A valine, set on a short helix between proline-rich loops, marks the middle of this site on the SRPBCC family protein from unclassified Roseateles. The binder was a helical miniprotein of 74 residues. All structures and outcomes here came from prediction, not from measured binding.

Target: MIADVSLSREYVLDAPPQVVFAAWTDPAALLQWWCPGPAHATHAELDVRAGGRYEIRMTAGPGGEPQVVSGEYVAVEPPHRLVMTWHARGTPHDNGDASLLTVELHPHPRGTRLALLHERLPTGSGASYSGGWAAVLQALSRFVQPPSAA

Starting binder: SSGLDYESMSPEERKLFYAIYKVAIAYLRAKSRREKRRLRREARRLRREARRSGNPELLRMAEELLEVIERSLR

Predicted starting complex, target first:
Amino acid sequence: MIADVSLSREYVLDAPPQVVFAAWTDPAALLQWWCPGPAHATHAELDVRAGGRYEIRMTAGPGGEPQVVSGEYVAVEPPHRLVMTWHARGTPHDNGDASLLTVELHPHPRGTRLALLHERLPTGSGASYSGGWAAVLQALSRFVQPPSAA
Amino acid sequence: SSGLDYESMSPEERKLFYAIYKVAIAYLRAKSRREKRRLRREARRLRREARRSGNPELLRMAEELLEVIERSLR
Repeated sequence: MIADVSLSREYVLDAPPQVVFAAWTDPAALLQWWCPGPAHATHAELDVRAGGRYEIRMTAGPGGEPQVVSGEYVAVEPPHRLVMTWHARGTPHDNGDASLLTVELHPHPRGTRLALLHERLPTGSGASYSGGWAAVLQALSRFVQPPSAA
Repeated sequence: SSGLDYESMSPEERKLFYAIYKVAIAYLRAKSRREKRRLRREARRLRREARRSGNPELLRMAEELLEVIERSLR
């Protein structure tokens, strides 16, 4: 009997939903911002359609073990919603089971309110995923923000 | 749904949606102000096409994209 862990986050991004959706669904864009903690993406293949598969390969640099996240898109509803299964390998929490990630992008006066729900996480992984998502979403916020105003 | 319903769009509306999405991708990849100015011109064209389409959600998408590009150039 394995107890499921879930986490949720909301973040307001200074870009409209179609730009945020593009950042999540274009491999070249994703490689620029996907950095959970000390790791960053080095390769991404994304077949962004319901039933399509994806793989994101990451490294923490010298001495870091490679990590791979892969899965299947359960729902692709541009520009507002992605649902995908999530299997992380090369982490201490890899128990062979897939978790489920839902990303929703809601219009907001400042751009987008991103709502993230990550369900069926391995027991004991909550702090790690909470920290990783905090770093990733902060990087996404910087990546989609218009650079200039200054 | 209260937003864009991609599955119910006509082939012409889907083509316009993908054009807007491609400009959003190019905007995220843009490295220079010259490239962003080119994308602003494209976004203005797509806004005119979205207005002509009569689809208010596509018009909103195009207007929002143009606005973020314009802010990045100020």

Each candidate carried one or more swaps in the binder and was compared with the parent, the best design up to that point. The parent stayed the same unless a replacement is noted.

## Candidate 1: Y21W

Binder Y21, in helix 1, rested on target F21 and A22 and hydrogen-bonded to T25. Y21W was predicted to impair binding severely, and no reliable complex emerged. Tryptophan is bulkier and lacks tyrosine's hydroxyl, so both fit and hydrogen bonding may have suffered.

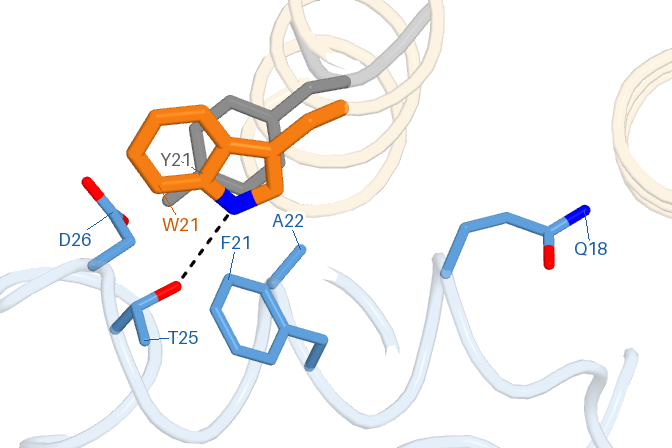
Y21W is shown near target F21, A22 and T25, with the old side chain gray, the new one orange and target residues blue. These views use one predicted model apiece and draw its polar contacts as dashes; the description keeps to bonds found in a majority of the models.

## Candidate 2: I25Y/V68E

Binder I25, in helix 1, lay against target D26, while V68, in helix 3, touched target P16 and P146. The pair underperformed badly in silico and could not be placed with confidence. A large ring at 25 or a charge between the prolines could have been responsible.

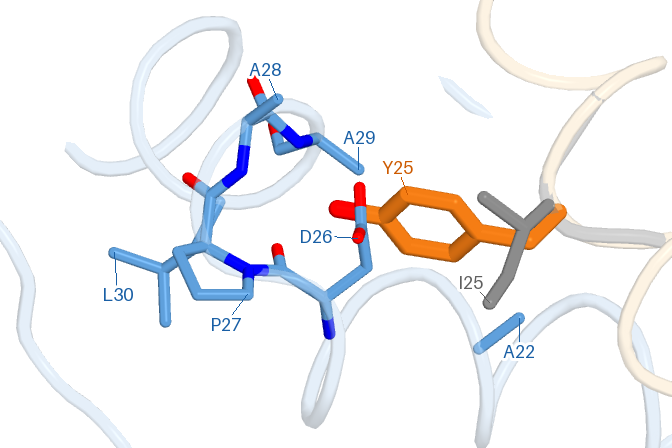
I25Y is overlaid on the parent's pose near target A22, D26 and A29.

## Candidate 3: M61F

In helix 3, binder M61 packed against target Q18 and shared a backbone hydrogen bond with it. The swap was predicted to diminish binding. F61 kept those contacts and reached target P79, and binder L4 gained a backbone hydrogen bond to target H80. These gains leave the result unexplained, though flexible methionine may fit more easily than a rigid ring.

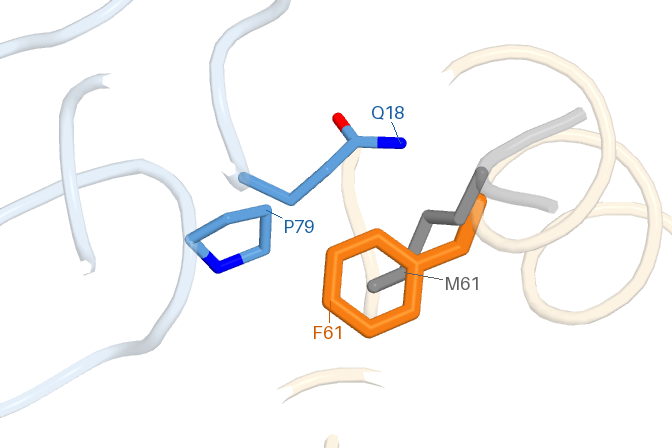
M61F is shown with target Q18 and P79.

## Candidate 4: R71V

Binder R71, in helix 3, formed a salt bridge with target D14 and leaned on P146. With valine there, the design was predicted to bind more weakly. V71 still touched P146, but a short, uncharged side chain cannot pair with aspartate, which was the likely cost.

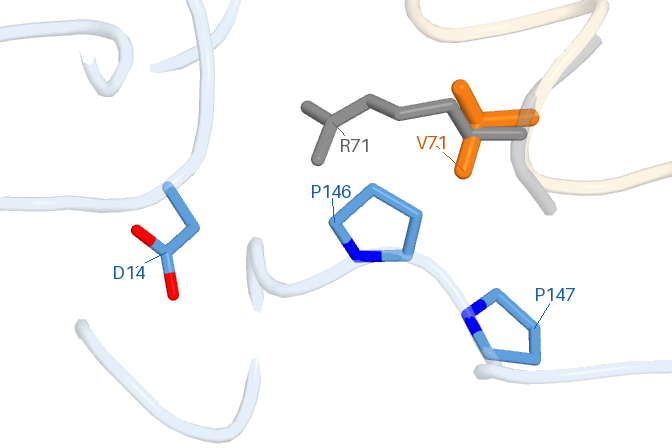
R71V is shown with target D14, P146 and P147.

## Candidate 5: R71H

Histidine next replaced the same arginine, the partner of target D14 and P146. This candidate underperformed in silico. P146 stayed in contact and binder L4 gained a backbone hydrogen bond to target H80, but the salt bridge was gone. Histidine is shorter and mostly neutral, so both swaps pointed to a need for reach and positive charge.

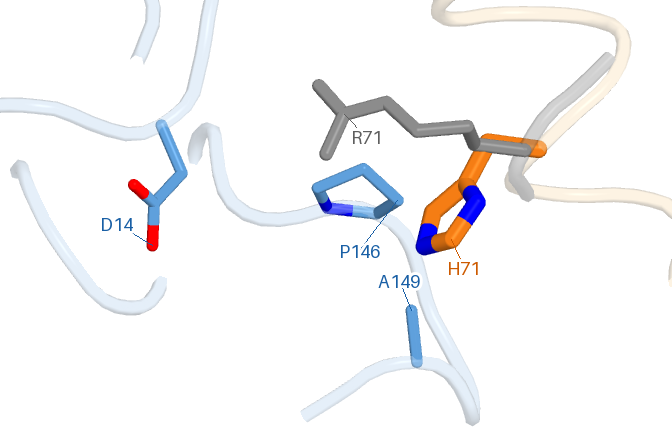
R71H is shown with target D14, P146 and A149.

## Candidate 6: L65F

Binder L65, in helix 3, only grazed target P16, Q18 and V19. Phenylalanine was predicted to bind far worse, with no dependable binding mode. Such light contact explains little, but the ring may have crowded the interface or disturbed the binder's own packing.

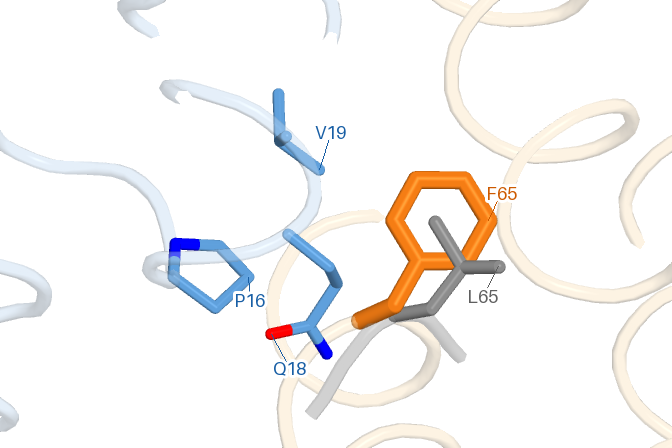
L65F is overlaid on the parent's pose near target P16, Q18 and V19.

## Candidate 7: S72G

Near the end of helix 3, binder S72 touched target P147. The swap was predicted to diminish binding sharply, leaving the complex uncertain. Glycine has no side chain to offer the proline and may also have loosened the helix end.

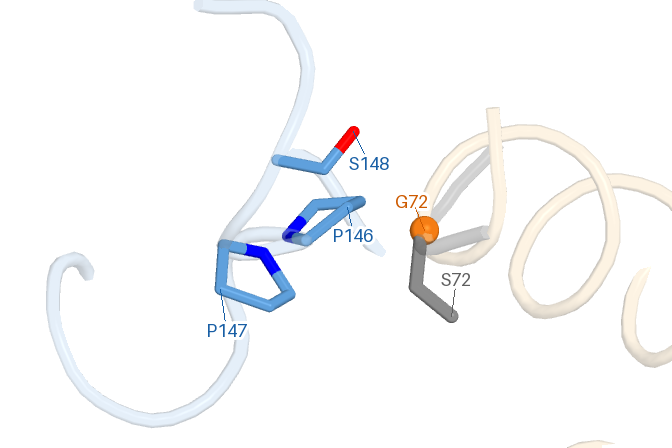
S72G is overlaid on the parent's pose near target P146, P147 and S148.

## Candidate 8: E64F/L65I

Binder E64 rested on target P16, and its helix 3 neighbour L65 brushed P16, Q18 and V19. The double swap underperformed by a wide margin in silico and gave no trustworthy pose. Either a bulky ring at 64 or a β-branched residue at 65 might have upset this stretch.

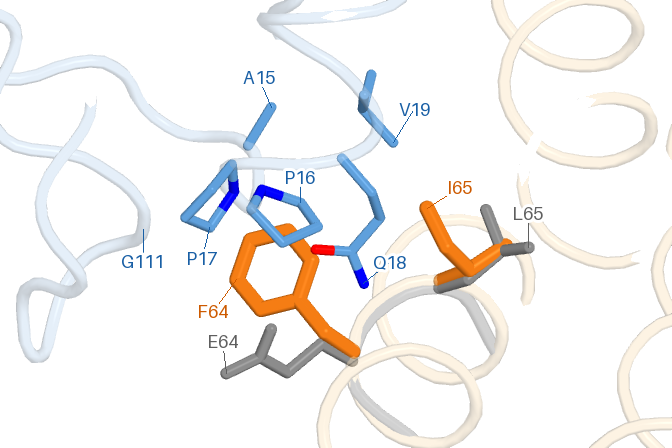
E64F/L65I is overlaid on the parent's pose near target P16, Q18 and V19.

## Candidate 9: A24K/L28G

In helix 1, binder A24 sat against target V19, and L28 nestled among target V19, A22, A23, A29 and F143. Much weaker binding was predicted, with no convincing placement. Lysine probably crowded the valine while glycine emptied a hydrophobic patch, although their effects could not be separated.

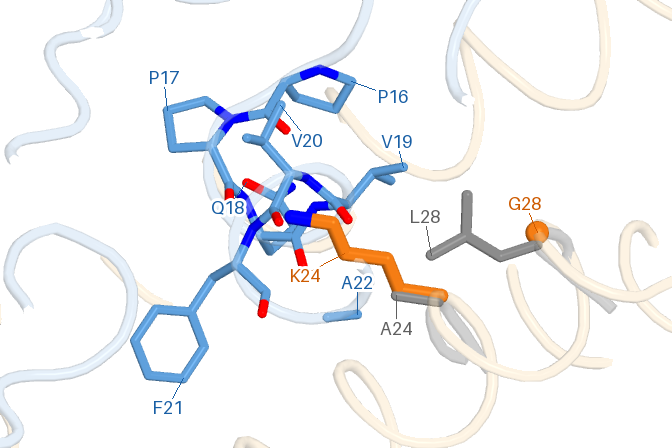
A24K/L28G is overlaid on the parent's pose near target Q18, V19 and A22.

## Candidate 10: R60A

Binder R60, in helix 3, made only glancing contact with target Q18. Alanine was predicted to impair binding. It remained just within reach of Q18, but binder S72 lost contact with target P147. The effect may have been indirect, through a shift of the helix.

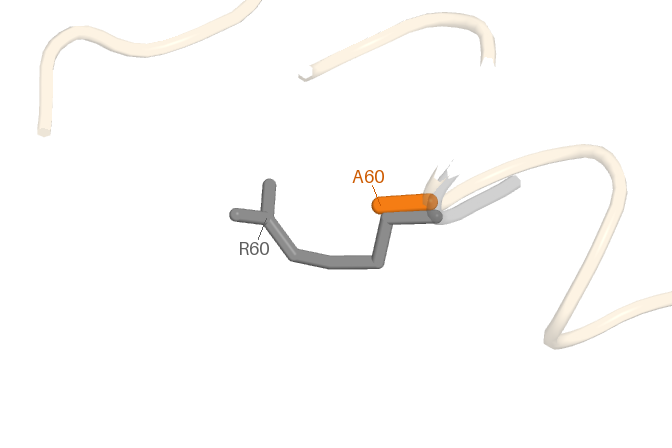
R60A is shown with no target residue close enough to be drawn.

## Candidate 11: Y21W/I25Y

These swaps replaced binder Y21, which met target F21, A22 and T25, and binder I25, which met target D26. The candidate was predicted to bind far worse and found no reliable position. Y21W alone had done the same, so this revealed little about I25Y.

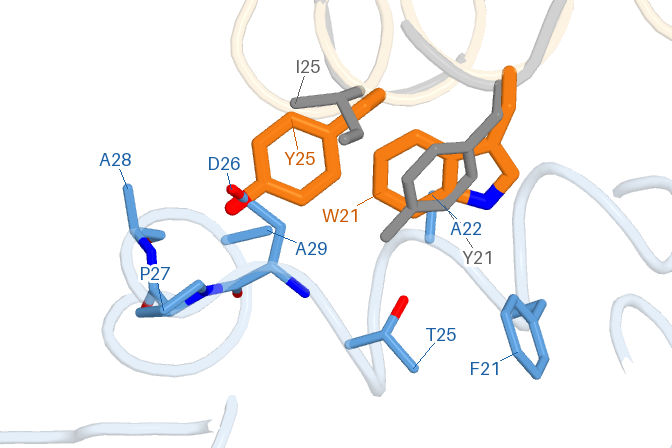
Y21W/I25Y is overlaid on the parent's pose near target F21, A22, T25 and D26.

## Candidate 12: L4V

Binder L4, in the N-terminal loop, lay on target P79. L4V outperformed the parent in silico and replaced it. V4 touched the same proline, so the contacts did not explain the gain. A compact, β-branched side chain may have steadied the loop.

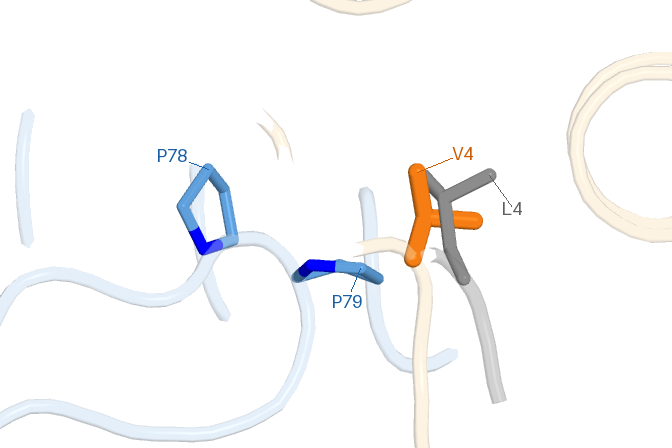
L4V is shown with target P78 and P79.

## Candidate 13: E64H

In the new parent, binder E64 both touched target P16 and hydrogen-bonded to Q18. Histidine was predicted to impair binding greatly, and the pose became uncertain. Its ring may have been unable to reproduce glutamate's flexible reach across these residues.

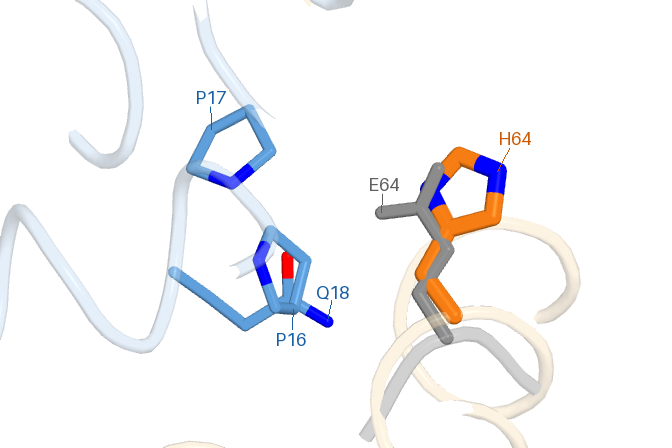
E64H is shown with target P16, P17 and Q18.

## Candidate 14: V68H

Binder V68 spanned target P16 and P146. The swap was predicted to boost binding substantially, and this candidate became the parent. H68 kept both prolines, added target A15 and V19, and hydrogen-bonded to the backbone of V144, while binder Y27 lost contact with target V19. The imidazole probably filled the space more fully while supplying a polar group for the backbone.

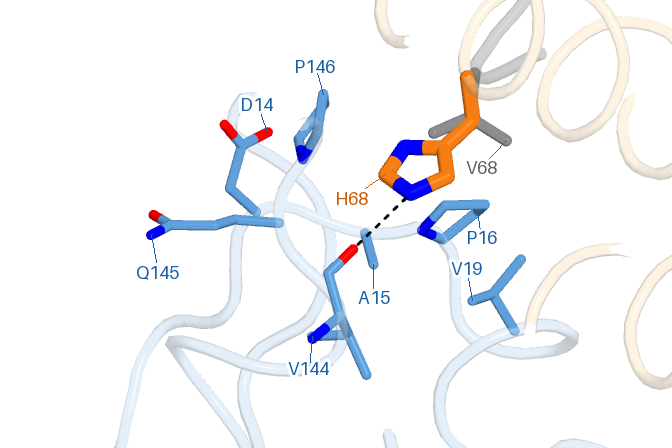
V68H is shown with target A15, P16, V19, V144 and P146.

## Candidate 15: S2E/H68E

Binder S2, in the N-terminal loop, skimmed target H80, H106 and P107. Binder H68 lay among target A15, P16, V19 and P146 and bonded to the V144 backbone. The pair was predicted to bind much more weakly, without a credible complex. Glutamate at 68, also present in candidate 2, was the likelier cause because it would put charge in a largely nonpolar hollow, but neither candidate isolated it.

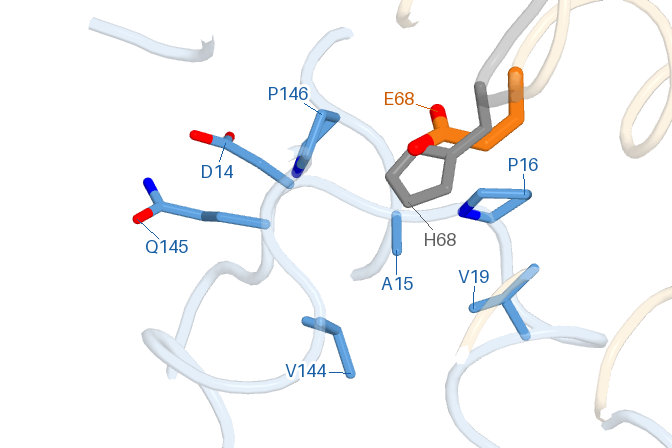
H68E is shown with target A15, P16, V19, V144 and P146.

## Candidate 16: I25Y

Binder I25, which rested on target D26, was now swapped alone. The candidate underperformed heavily in silico. Y25 kept D26, reached target A22 and hydrogen-bonded to T25. However, binder Y21 lost its contact with A22 and its bond to T25, touching target P78 instead, and binder L28 lost target A29. The new tyrosine appeared to displace a better-placed neighbour.

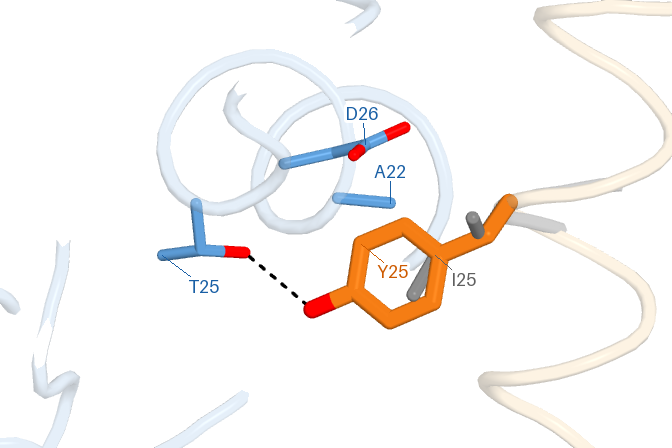
I25Y is shown with target A22, T25 and D26.

## Candidate 17: G3L/S72A

Binder G3, in the N-terminal loop, had no lasting target contact, and S72 touched target P147. Together the swaps were predicted to improve binding, and both passed into the next parent. L3 settled against target H80 and P107, and A72 retained P147. Added nonpolar contact and alanine's preference for helices could each have helped.

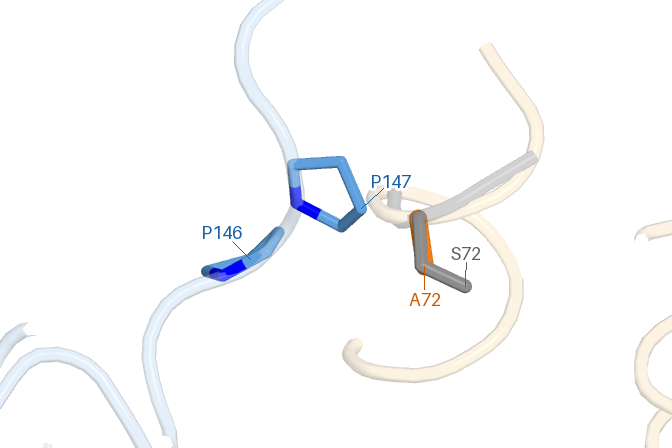
S72A is shown with target P146 and P147.

## Candidate 18: A72L

Binder A72 sat against target P147. With leucine, the design was predicted to bind far more weakly. L72 touched target P146 instead, and binder E64 lost its hydrogen bond to target Q18. The larger side chain may have pushed helix 3 out of place; taken with S72G, this suggested a need for a small side chain.

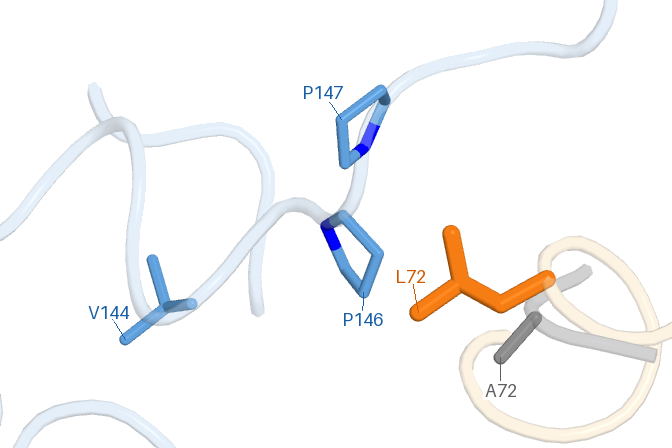
A72L is shown with target V144, P146 and P147.

## Candidate 19: Y21M/L65R

Binder Y21 packed against target F21 and A22 and bonded to T25, while L65 lightly touched target P16, Q18 and V19. The swaps were predicted to diminish binding drastically, and no firm pose resulted. Methionine lacks tyrosine's ring and hydroxyl, and arginine brought charge near V19, so either could have contributed.

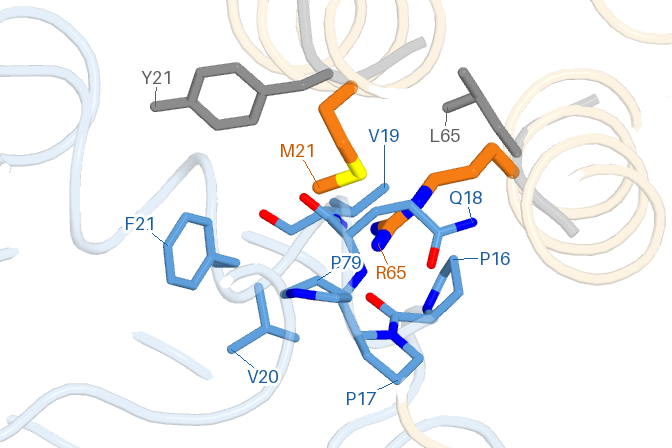
Y21M/L65R is overlaid on the parent's pose near target Q18, V19 and F21.

## What the predictions favored

Candidate 17 was the best design, carrying G3L/L4V/V68H/S72A. It far outperformed the starting binder in silico, and its interface was predicted with confidence.

Final binder: SSLVDYESMSPEERKLFYAIYKVAIAYLRAKSRREKRRLRREARRLRREARRSGNPELLRMAEELLEHIERALR

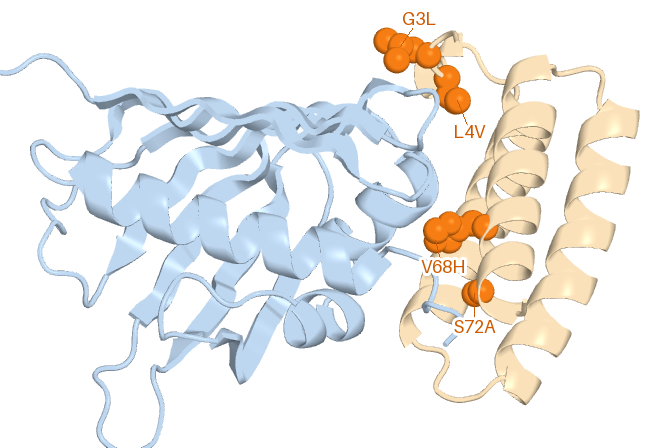
The final complex is shown with the target pale blue, the binder pale orange and side chains that differ from the start as orange spheres.

On helix 1, the predictions favored keeping small A24 against target V19 and hydrophobic L28 in the patch around target A22, A23 and F143, though these were only changed together. Binder Y21 offered a ring and a hydrogen bond to target T25, with compact I25 leaving it room. Binder R29, never varied, paired with target D26.

On helix 3, the largest predicted gain came from H68, lying between target P16 and P146 and bonding to the V144 backbone. The models also preferred flexible M61 and E64 beside target Q18, positively charged R71 opposite target D14, and serine or alanine at 72 against target P147. Binder R60 and L65 were best retained despite their faint contacts. In the N-terminal loop, the favored design placed nonpolar L3 on target H80 and P107, and V4 on target P79.

The predictions argued against tryptophan at binder position 21, new rings at 25, 61, 64 or 65, loss of the charge at 71, glycine or leucine at 72, and probably glutamate at 68.